# Antibody Fv design against a DUF5071 domain-containing protein from Lysinibacillus telephonicus

Target sequence: MKYILRKQFEEKHMIEAEKILNHLTLTSDNAEPHLLQLFQLLKDGKISLTNQIAEVMLRFPTEITPFLFDVFGNLEESVDLKAACLQLLVPNVPFFVKIALEDELQRIANNPTEEEKGINLDKKAHEVLNGFI

Starting Fv, numbered sequentially along each chain: VH: DVQLQESGPSLVKPSQTLSLTCSVTGDSISGGIWSWIRKFPGNRLEYMGYVKNPRKPYYNPSLKSRISITRDTSKNQYYLDLNSVTTEDTATYYCANSDLEYWGQGTLVTVSA VL: DIVLTQSPATLSVTPGNSVSLSCRASQSVGLNLHWYQQKSHESPRLLIKFAAQSVSGIPSRFSGSGSGTDFTLSINSVETEDFGMYFCQQGLSVPFTFGGGTKLEIK

Computed backbone of the complex, before any changes:
């Protein structure tokens, strides 16, 4: 029962995300409202940040900048979301975005929380920081 | 709109320090990164480095031991010091904002005996 | 350092004709490729940002395309005011690097 309800919940939000991605792929108009909906789904943990979602997001480098600042500016944010952002988004954003995140990435690399260390987020932050140079 | 203006000497002797000032209006230098770029005779552009608040500079490794970039937020100015110059440092020097959208007019610095 | 290679080095064109300028990166820069114009005795002027995004105040005859390693600046119907130097610049990682430039001159 509980597993079935969770699976239906995840499918509903993935369908919603797919509609957003299709809109962003087919048109450049009014992208920001759809991007904001996508960002909220990611921050609420209703969908996972996948390669497909990241590829679409990277087409909007200016618009994803506030999202990344919100994710890494919030210590209480999901470590799984931070890990996906470090893997899929941060290496490909403009340098001025990377440098704005640098202090928090240095904190994760050198002074991780127990939860961050538990998923090796410190090691992932080190790898990303080494790619900045 | 943001405006940047370079100032400093146009002639510097070999082995001396080249010192330039960038004056910024229309934005505060306390946020973002603030850059120096130079253009050699022959149209080659070289990114020299930046300063970031709170005083985290970056220097191109090609210049690392000779370059210093500093700022004074109370004057809204930032500075380039290039030590031990040679004639190969003759170039037009530009200051620019973080995404290199706004550039100063450039100042030609000649290094000659 | 990411090397940007521009071609051709010089492009001679009759006003009214259209041209394309090439910039190739030694490794992928995604969309982090920008185009500048520099006329004699002037500072660089940003024409196109993020490969293809327009810049306020730039004539619509300037357009950009590409991603990753191969980029193109197109000038539709060249005007006499367009002659000068054109540079590409990558903004993905420091040091930021510039192409060697393409000189656009009257044929």
């Amino acid at each position: 029962m509980k597993y079935i309800l969770r699976k239906q919940f995840e499918e509903k939000h993935m369908i919603e995300a797919e509609k957003i991605l299709n809109h962003l792929t087919l048109t450049s108009d009014n992208a920001e409202p759809h991007l904001l909906q996508l960002f909220q789904l990611l921050k609420d943990g209703k969908i996972s940040l996948t390669n497909q979602i990241a590829e679409v997001m990277l087409r909007f480098p200016t618009e994803i900048t506030p999202f990344l600042f919100d994710v890494f500016g919030n210590l209480e944010e999901s470590v799984d979301l931070k890990a996906a952002c470090l893997q899929l988004l941060v290496p490909n954003v403009p340098f001025f975005v990377k440098i704005a995140l640098e202090d928090e990435l240095q904190r994760i690399a050198n002074n991780p929380t127990e939860e961050e260390k538990g998923i090796n987020l410190d090691k992932k932050a080190h790898e990303v920081l080494n790619g900045f140079i | 709109d943001v405006q940047l203006q370079e100032s400093g000497p146009s002639l510097v002797k070999p082995s001396q320090t080249l010192s330039l000032t960038c004056s910024v209006t229309g934005d505060s230098i306390s946020g973002g990164i603030w850059s120096w770029i130079r253009k050699f005779p022959g149209n080659r552009l070289e990114y020299m480095g930046y300063v970031k608040n709170p005083r985290k500079p970056y220097y191109n490794p090609s210049l690392k031991s000779r370059i210093s970039i500093t700022r004074d937020t109370s004057k809204n100015q930032y500075y380039l010091d290039l030590n031990s110059v040679t004639t190969e440092d003759t170039a037009t020097y530009y200051c620019a904002n973080s995404d290199l959208e706004y550039w100063g007019q450039g100042t030609l610095v000649t290094v000659s005996a | 350092d990411i090397v940007l290679t521009q071609s051709p080095a010089t492009l001679s064109v009759t006003p009214g004709n259209s041209v394309s300028l090439s910039c190739r990166a030694s490794q992928s820069v995604g969309l982090n490729l920008h185009w500048y114009q520099q006329k004699s005795h002037e500072s660089p002027r940003l024409l196109i940002k993020f490969a293809a995004q327009s810049v306020s105040g730039i004539p619509s005859r300037f357009s950009g395309s590409g991603s990753g390693t191969d980029f193109t600046l197109s000038i539709n119907s060249v005007e006499t005011e367009d002659f000068g130097m054109y540079f590409c610049q990558q903004g993905l990682s420091v040091p930021f690097t510039f192409g060697g430039g393409t000189k656009l001159e009257i044929k």

All structures and binding effects here come from computation rather than experiment.

## Step 1: VH Y50R + VL L31Y + G91L + V94P

VH Y50 and VL V94 both pack against target F95, whose backbone hydrogen-bonds with that of VL G91. VL L31 rests on target R59.

Predicted binding is essentially unchanged, so the starting Fv remains the working design. VL Y31 hydrogen-bonds to target E55 and packs on E55, L58 and R59, while VL L91 and P94 preserve the earlier contacts. However, VH R50 only grazes target F95 and I99, and VH K52 loses its hydrogen bond to the target I99 backbone. Gains and losses may cancel.

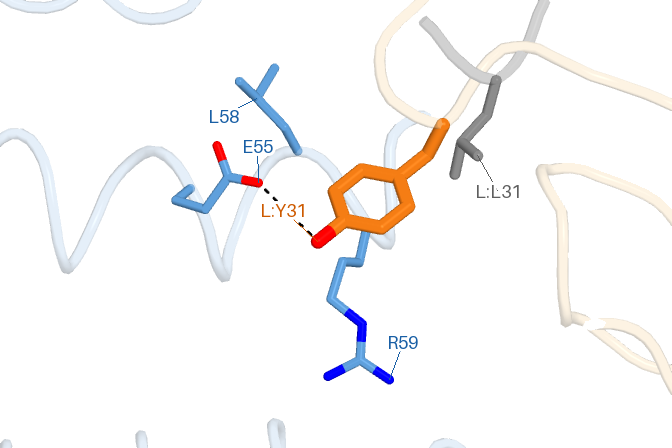
VL L31Y beside target E55, L58 and R59, with the old side chain gray, the new one orange and target residues blue. Throughout, dashed lines are the polar contacts of just the one model drawn; a bond that most other predictions lack is treated as absent in the text.

## Step 2: VH I33L + VL F50Y + G91R + L92T

VH I33 contacts target I99, and VL F50 lies against target P61 and P94. VL G91 makes its backbone bond with target F95, while VL L92 packs on target N92 and bonds through its backbone to target K98.

The set is predicted to be strongly deleterious and is dropped. No reliable bound arrangement emerges, so contacts cannot identify the cause. One possibility is that a long, charged arginine fits poorly in place of a glycine so close to a hydrophobic surface.

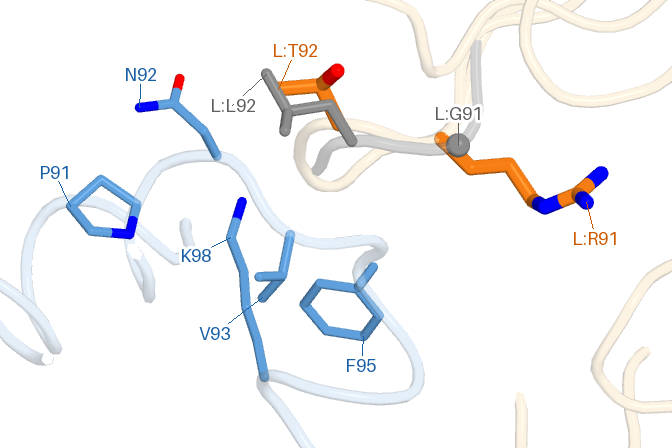
VL L92T and G91R overlaid on the working design's pose, with target P91, N92, V93, F95 and K98.

## Step 3: VL N32G + F50Y + F96P

VL N32 hydrogen-bonds to the backbone of target N92. VL F50 covers target P61 and P94, and VL F96 packs on target F95.

This variant ranks far worse, and the working design stays. The complex cannot be modelled with confidence. Removing both a hydrogen-bonding amide and an aromatic ring could be costly. VL F50Y also appears in step 2, but neither step separates its effect from the others.

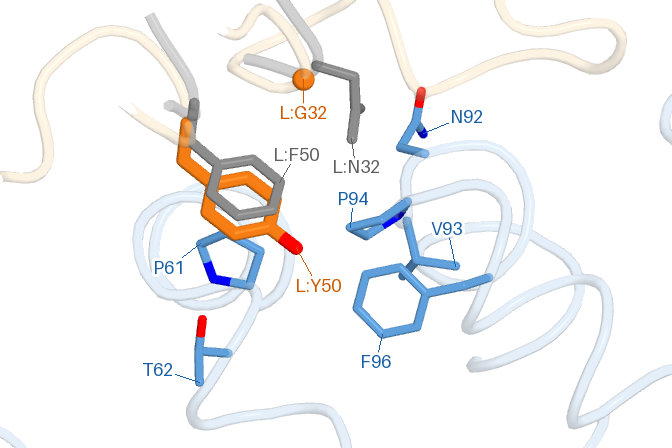
VL F50Y and N32G with target P61, T62, N92, V93, P94 and F96.

## Step 4: VH K52F + P57I + VL L92N

VH K52 packs on target I99 and hydrogen-bonds to its backbone, whereas VH P57 has no stable target contact. VL L92 touches target N92 and K98.

Together the swaps are predicted to be neutral, and none is kept. VH F52 retains the packing on target I99 without the hydrogen bond, and VH I57 still makes no lasting contact. VL N92 gives up packing on target N92 for an additional hydrogen bond to target K98. Elsewhere, VH I33 reaches target F96 and VH K56 forms a salt bridge with target E102. These exchanges seem to balance out.

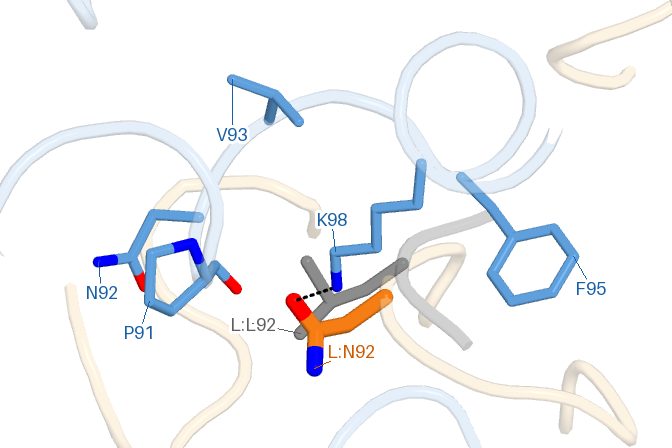
VL L92N with target P91, N92, V93, F95 and K98.

## Step 5: VH I33M + S98L + VL G30N + Q53V

VH I33 packs on target I99, and VL Q53 brushes target P61. Neither VH S98 nor VL G30 consistently touches the target.

Predicted binding is improved, and the variant becomes the working design. VH L98 now packs on target F96, and VL N30 on target N92. VH M33 keeps the target I99 contact, although VH K52 loses its packing there and VL V53 has no steady partner. Filling two unused positions plausibly helps, especially with leucine against an aromatic ring, but no individual swap can be credited.

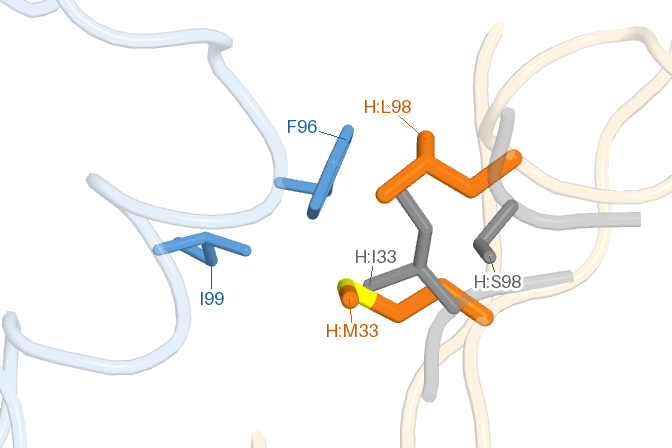
VH I33M and S98L with target F96 and I99.

## Step 6: VL N32Y + F50T + S93W

VL N32 bonds to the target N92 backbone, and VL F50 now spans target P61, P94 and F96. VL S93 lightly touches target F95 and F132.

The combination is predicted to weaken binding and is set aside. VL Y32 bonds to the backbones of target L58 and N92 and packs on P61, V93 and P94. VL W93 reaches target F95, K98, F132 and I133. Yet VL T50 packs only on target R59, VL N30 and L92 both leave target N92, and the VL L92 backbone switches from target K98 to F95. The added bulk may displace a better fit without making up for the lost phenylalanine.

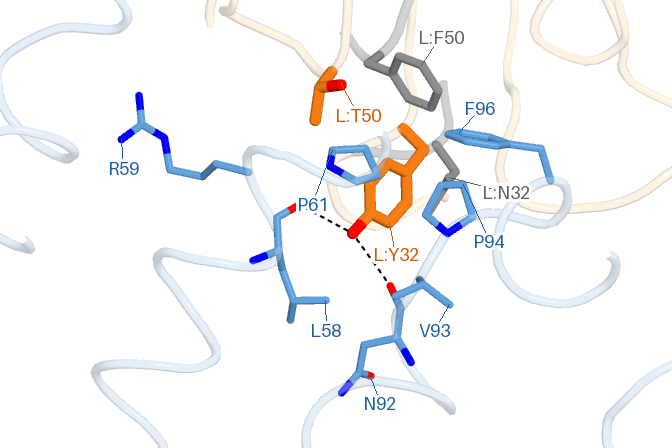
VL N32Y and F50T with target L58, R59, P61, N92, V93, P94 and F96.

## Step 7: VH K52Y + VL A52S + L92N + F96Y

VH K52 now only skims target I99, and VL A52 has no regular contact. VL L92 engages target N92 and K98, while VL F96 packs on target F95.

The variant ranks about level with the working design, which is retained. VH Y52 packs on target I99 as VH M33 loses that contact. VL N92 again trades packing for a hydrogen bond to target K98, VL Y96 stays on target F95, and VL S52 adds no contact. Much of the interface seems to be redistributed rather than extended.

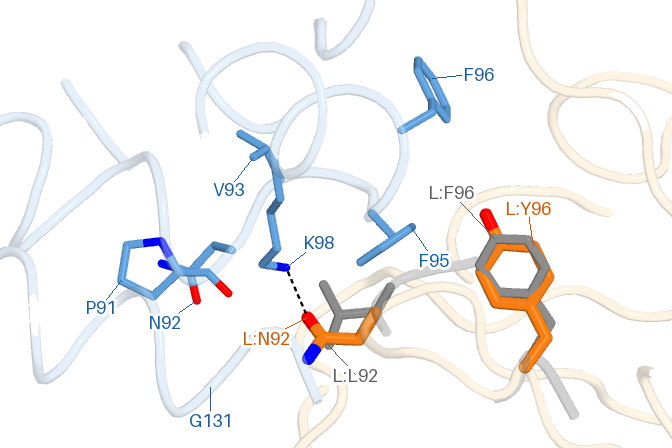
VL L92N and F96Y with target P91, N92, V93, F95, F96, K98 and G131.

## Step 8: VL L92N

This swap now stands alone, replacing the leucine that packs on target N92 and bonds through its backbone to target K98.

It is predicted to be deleterious, so the leucine stays. The asparagine keeps the backbone bond and adds another to target K98, and VL N32 gains one to the target V93 backbone. The packing on target N92 disappears, however. That packing is probably worth more than the new bonds, whose polar groups must give up water to form them. Companion swaps may have masked this cost in steps 4 and 7.

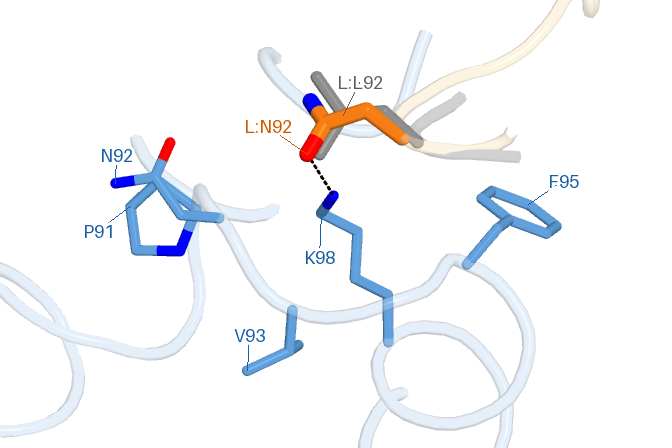
VL L92N with target P91, N92, V93, F95 and K98.

## Step 9: VH K52L + R55H + VL N32Y + L92Y

VH K52 makes marginal contact with target I99, and VH R55 forms a salt bridge with target D103. VL N32 and L92 both engage target N92, with VL L92 also bonding to target K98.

Predicted binding is sharply reduced, and the swaps are discarded. There is no trustworthy pose to inspect. Histidine is shorter than arginine and mostly uncharged, so it would probably lose the salt bridge, while two tyrosines might crowd the loop around target N92.

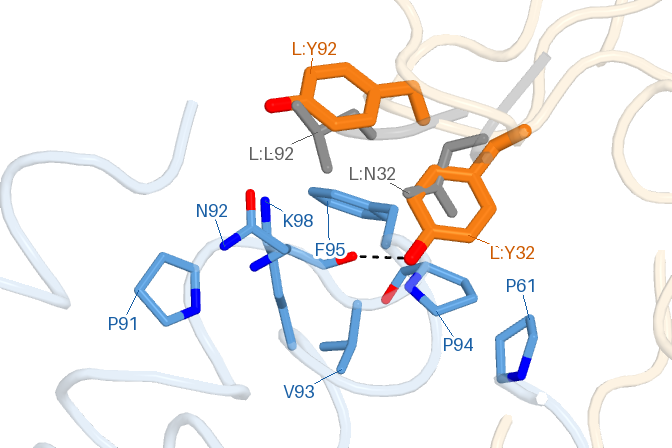
VL N32Y and L92Y with target P61, P91, N92, V93, P94, F95 and K98.

## Step 10: VL F96Y

This swap adds a hydroxyl to the ring that packs on target F95.

The effect is predicted to be neutral, leaving the working design as it is. Tyrosine makes the same contact and gains no hydrogen bond to the target, which suggests that the shared ring does the work.

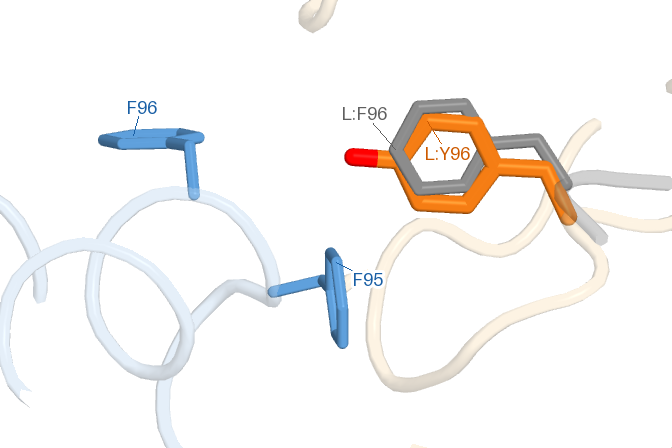
VL F96Y with target F95 and F96.

## Step 11: VL G91L + S93A + F96Y

VL G91 contributes only its backbone bond with target F95. VL S93 grazes target F95 and F132, and VL F96 packs on target F95.

These swaps are predicted to strengthen binding, and all three enter the working design. VL L91 keeps the backbone bond and adds packing on target P94 and F96. VL A93 remains peripheral, VL Y96 stays on target F95, and VH K52 takes over from VH M33 on target I99.

Since VL F96Y alone is neutral, the new leucine packing is an appealing explanation, though VL S93A may contribute. In the neutral step 1, the same leucine lacks this packing, so its value may depend on its neighbors.

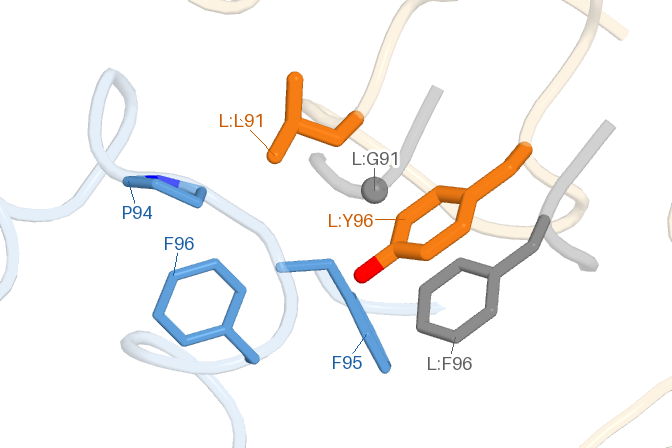
VL G91L and F96Y with target P94, F95 and F96.

## Step 12: VH Y50L + R55N + VL N30D + L92G

VH Y50 packs on target F95, and VH R55 now pairs with both target E102 and D103. VL N30 and L92 flank target N92, and VL L92 also bonds to target K98.

The variant ranks worse and is not carried forward. VH L50 shifts to target I99, VH N55 loses the salt bridges, and VL G92 makes only glancing contacts. VL D30 still packs on target N92, but VL L31 leaves target R59. VH M33 gains target I99 and A100, while VH K52 trades packing on target I99 for a bond to its backbone. These gains apparently cannot replace the lost charge pairing and packing.

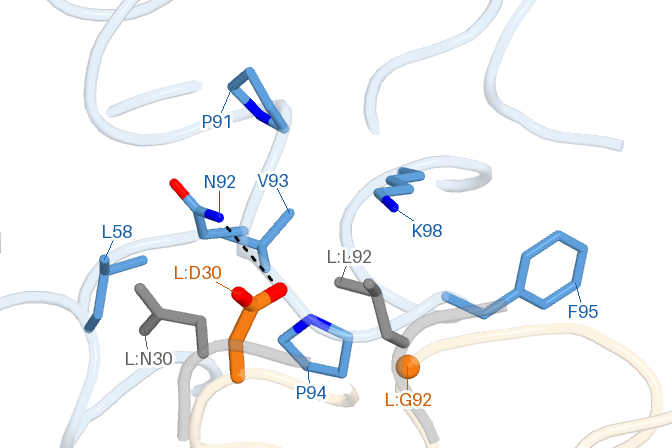
VL L92G and N30D with target L58, P91, N92, V93, P94, F95 and K98.

## Step 13: VH K52F

VH K52 currently packs on target I99 without hydrogen-bonding to it.

The swap is predicted to be beneficial and joins the working design. Phenylalanine covers both target I99 and A100, and VH R55 gains hydrogen bonds to the backbones of both. A nonpolar ring likely suits this patch better than a flexible, charged lysine. The neutral steps 4 and 7 also place an aromatic here, but in different backgrounds and alongside VL L92N, which may have offset a gain.

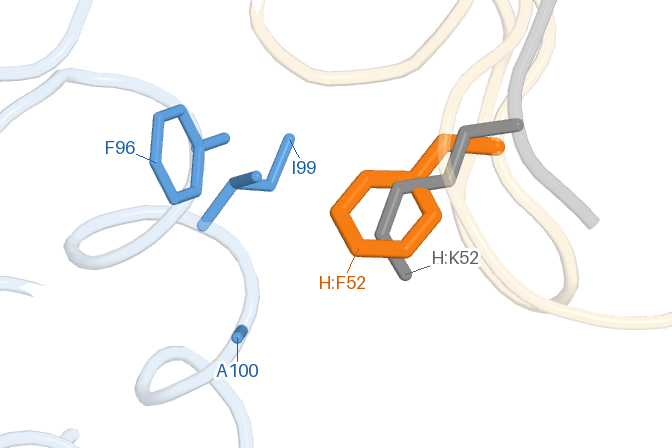
VH K52F with target F96, I99 and A100.

## Step 14: VH L98W + VL N30S + N32G

VH L98 packs on target F96, and VL N30 on target N92. VL N32 bonds to the target N92 backbone and packs on target P94.

Predicted binding is reduced, so the working design stands. VH W98 reaches no additional target residue, and VL S30 keeps its packing while adding a hydrogen bond to target N92. VL G32 loses both of the asparagine's contacts. That loss is the likeliest cause and is consistent with step 3, although the swap is never tested alone.

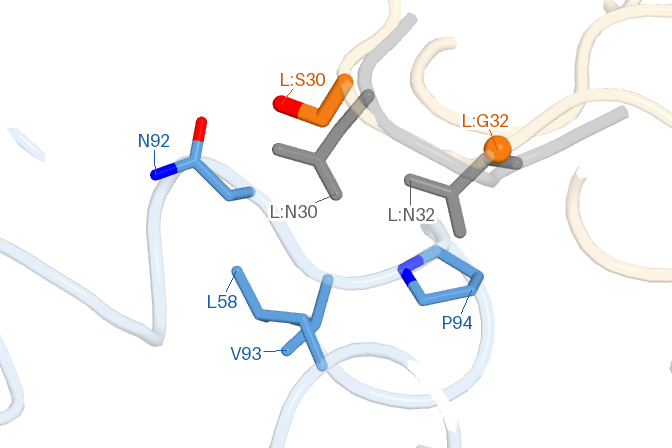
VL N30S and N32G with target L58, N92, V93 and P94.

## The final design and what the target favors

The best design is that of step 13, carrying VH I33M + K52F + S98L and VL G30N + Q53V + G91L + S93A + F96Y. It ranks far better than the starting Fv, with a confidently predicted interface.

Final sequence: VH: DVQLQESGPSLVKPSQTLSLTCSVTGDSISGGMWSWIRKFPGNRLEYMGYVFNPRKPYYNPSLKSRISITRDTSKNQYYLDLNSVTTEDTATYYCANLDLEYWGQGTLVTVSA VL: DIVLTQSPATLSVTPGNSVSLSCRASQSVNLNLHWYQQKSHESPRLLIKFAAVSVSGIPSRFSGSGSGTDFTLSINSVETEDFGMYFCQQLLAVPYTFGGGTKLEIK

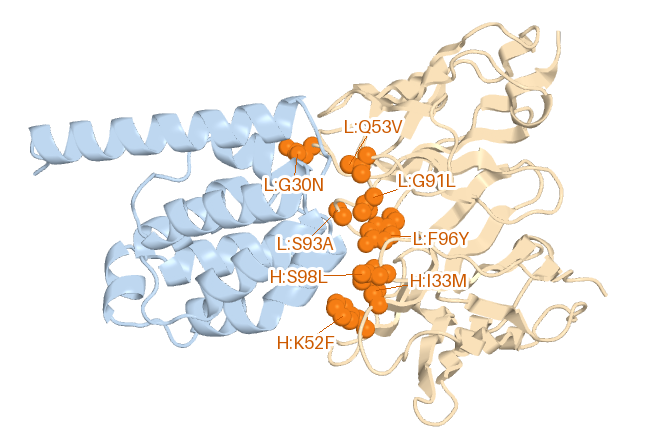
The whole final complex, with the target pale blue, the binder pale orange and side chains that differ from the start as orange spheres.

The predictions favor nonpolar coverage of the helical surface at target F95, F96, I99 and A100. VH Y50, VL V94 and VL Y96 meet target F95, with phenylalanine serving equally well at VL 96. Target F96 is covered by VH M33, L98 and D99 and by VL F50 and L91, both of which also reach target P94. Phenylalanine at VH 52, against target I99 and A100, is the one gain shown by a single swap.

Around this core, the modelled interface favors arginine at VH 55 for target E102 and D103, and asparagine at VL 32 for the target N92 backbone. VL N30 and L92 pack on that same target residue, and VL L31 rests on target L58 and R59. The backbones of VL 91 and 92 bond to target F95 and K98, respectively.

The clearest swap to avoid is VL L92N. Replacing VL N32, VL F50 or VH R55 also accompanies weaker predicted binding every time, though only in combinations. Overall, the predictions favor adding snug hydrophobic contact while keeping these anchors, rather than trading packing for extra hydrogen bonds.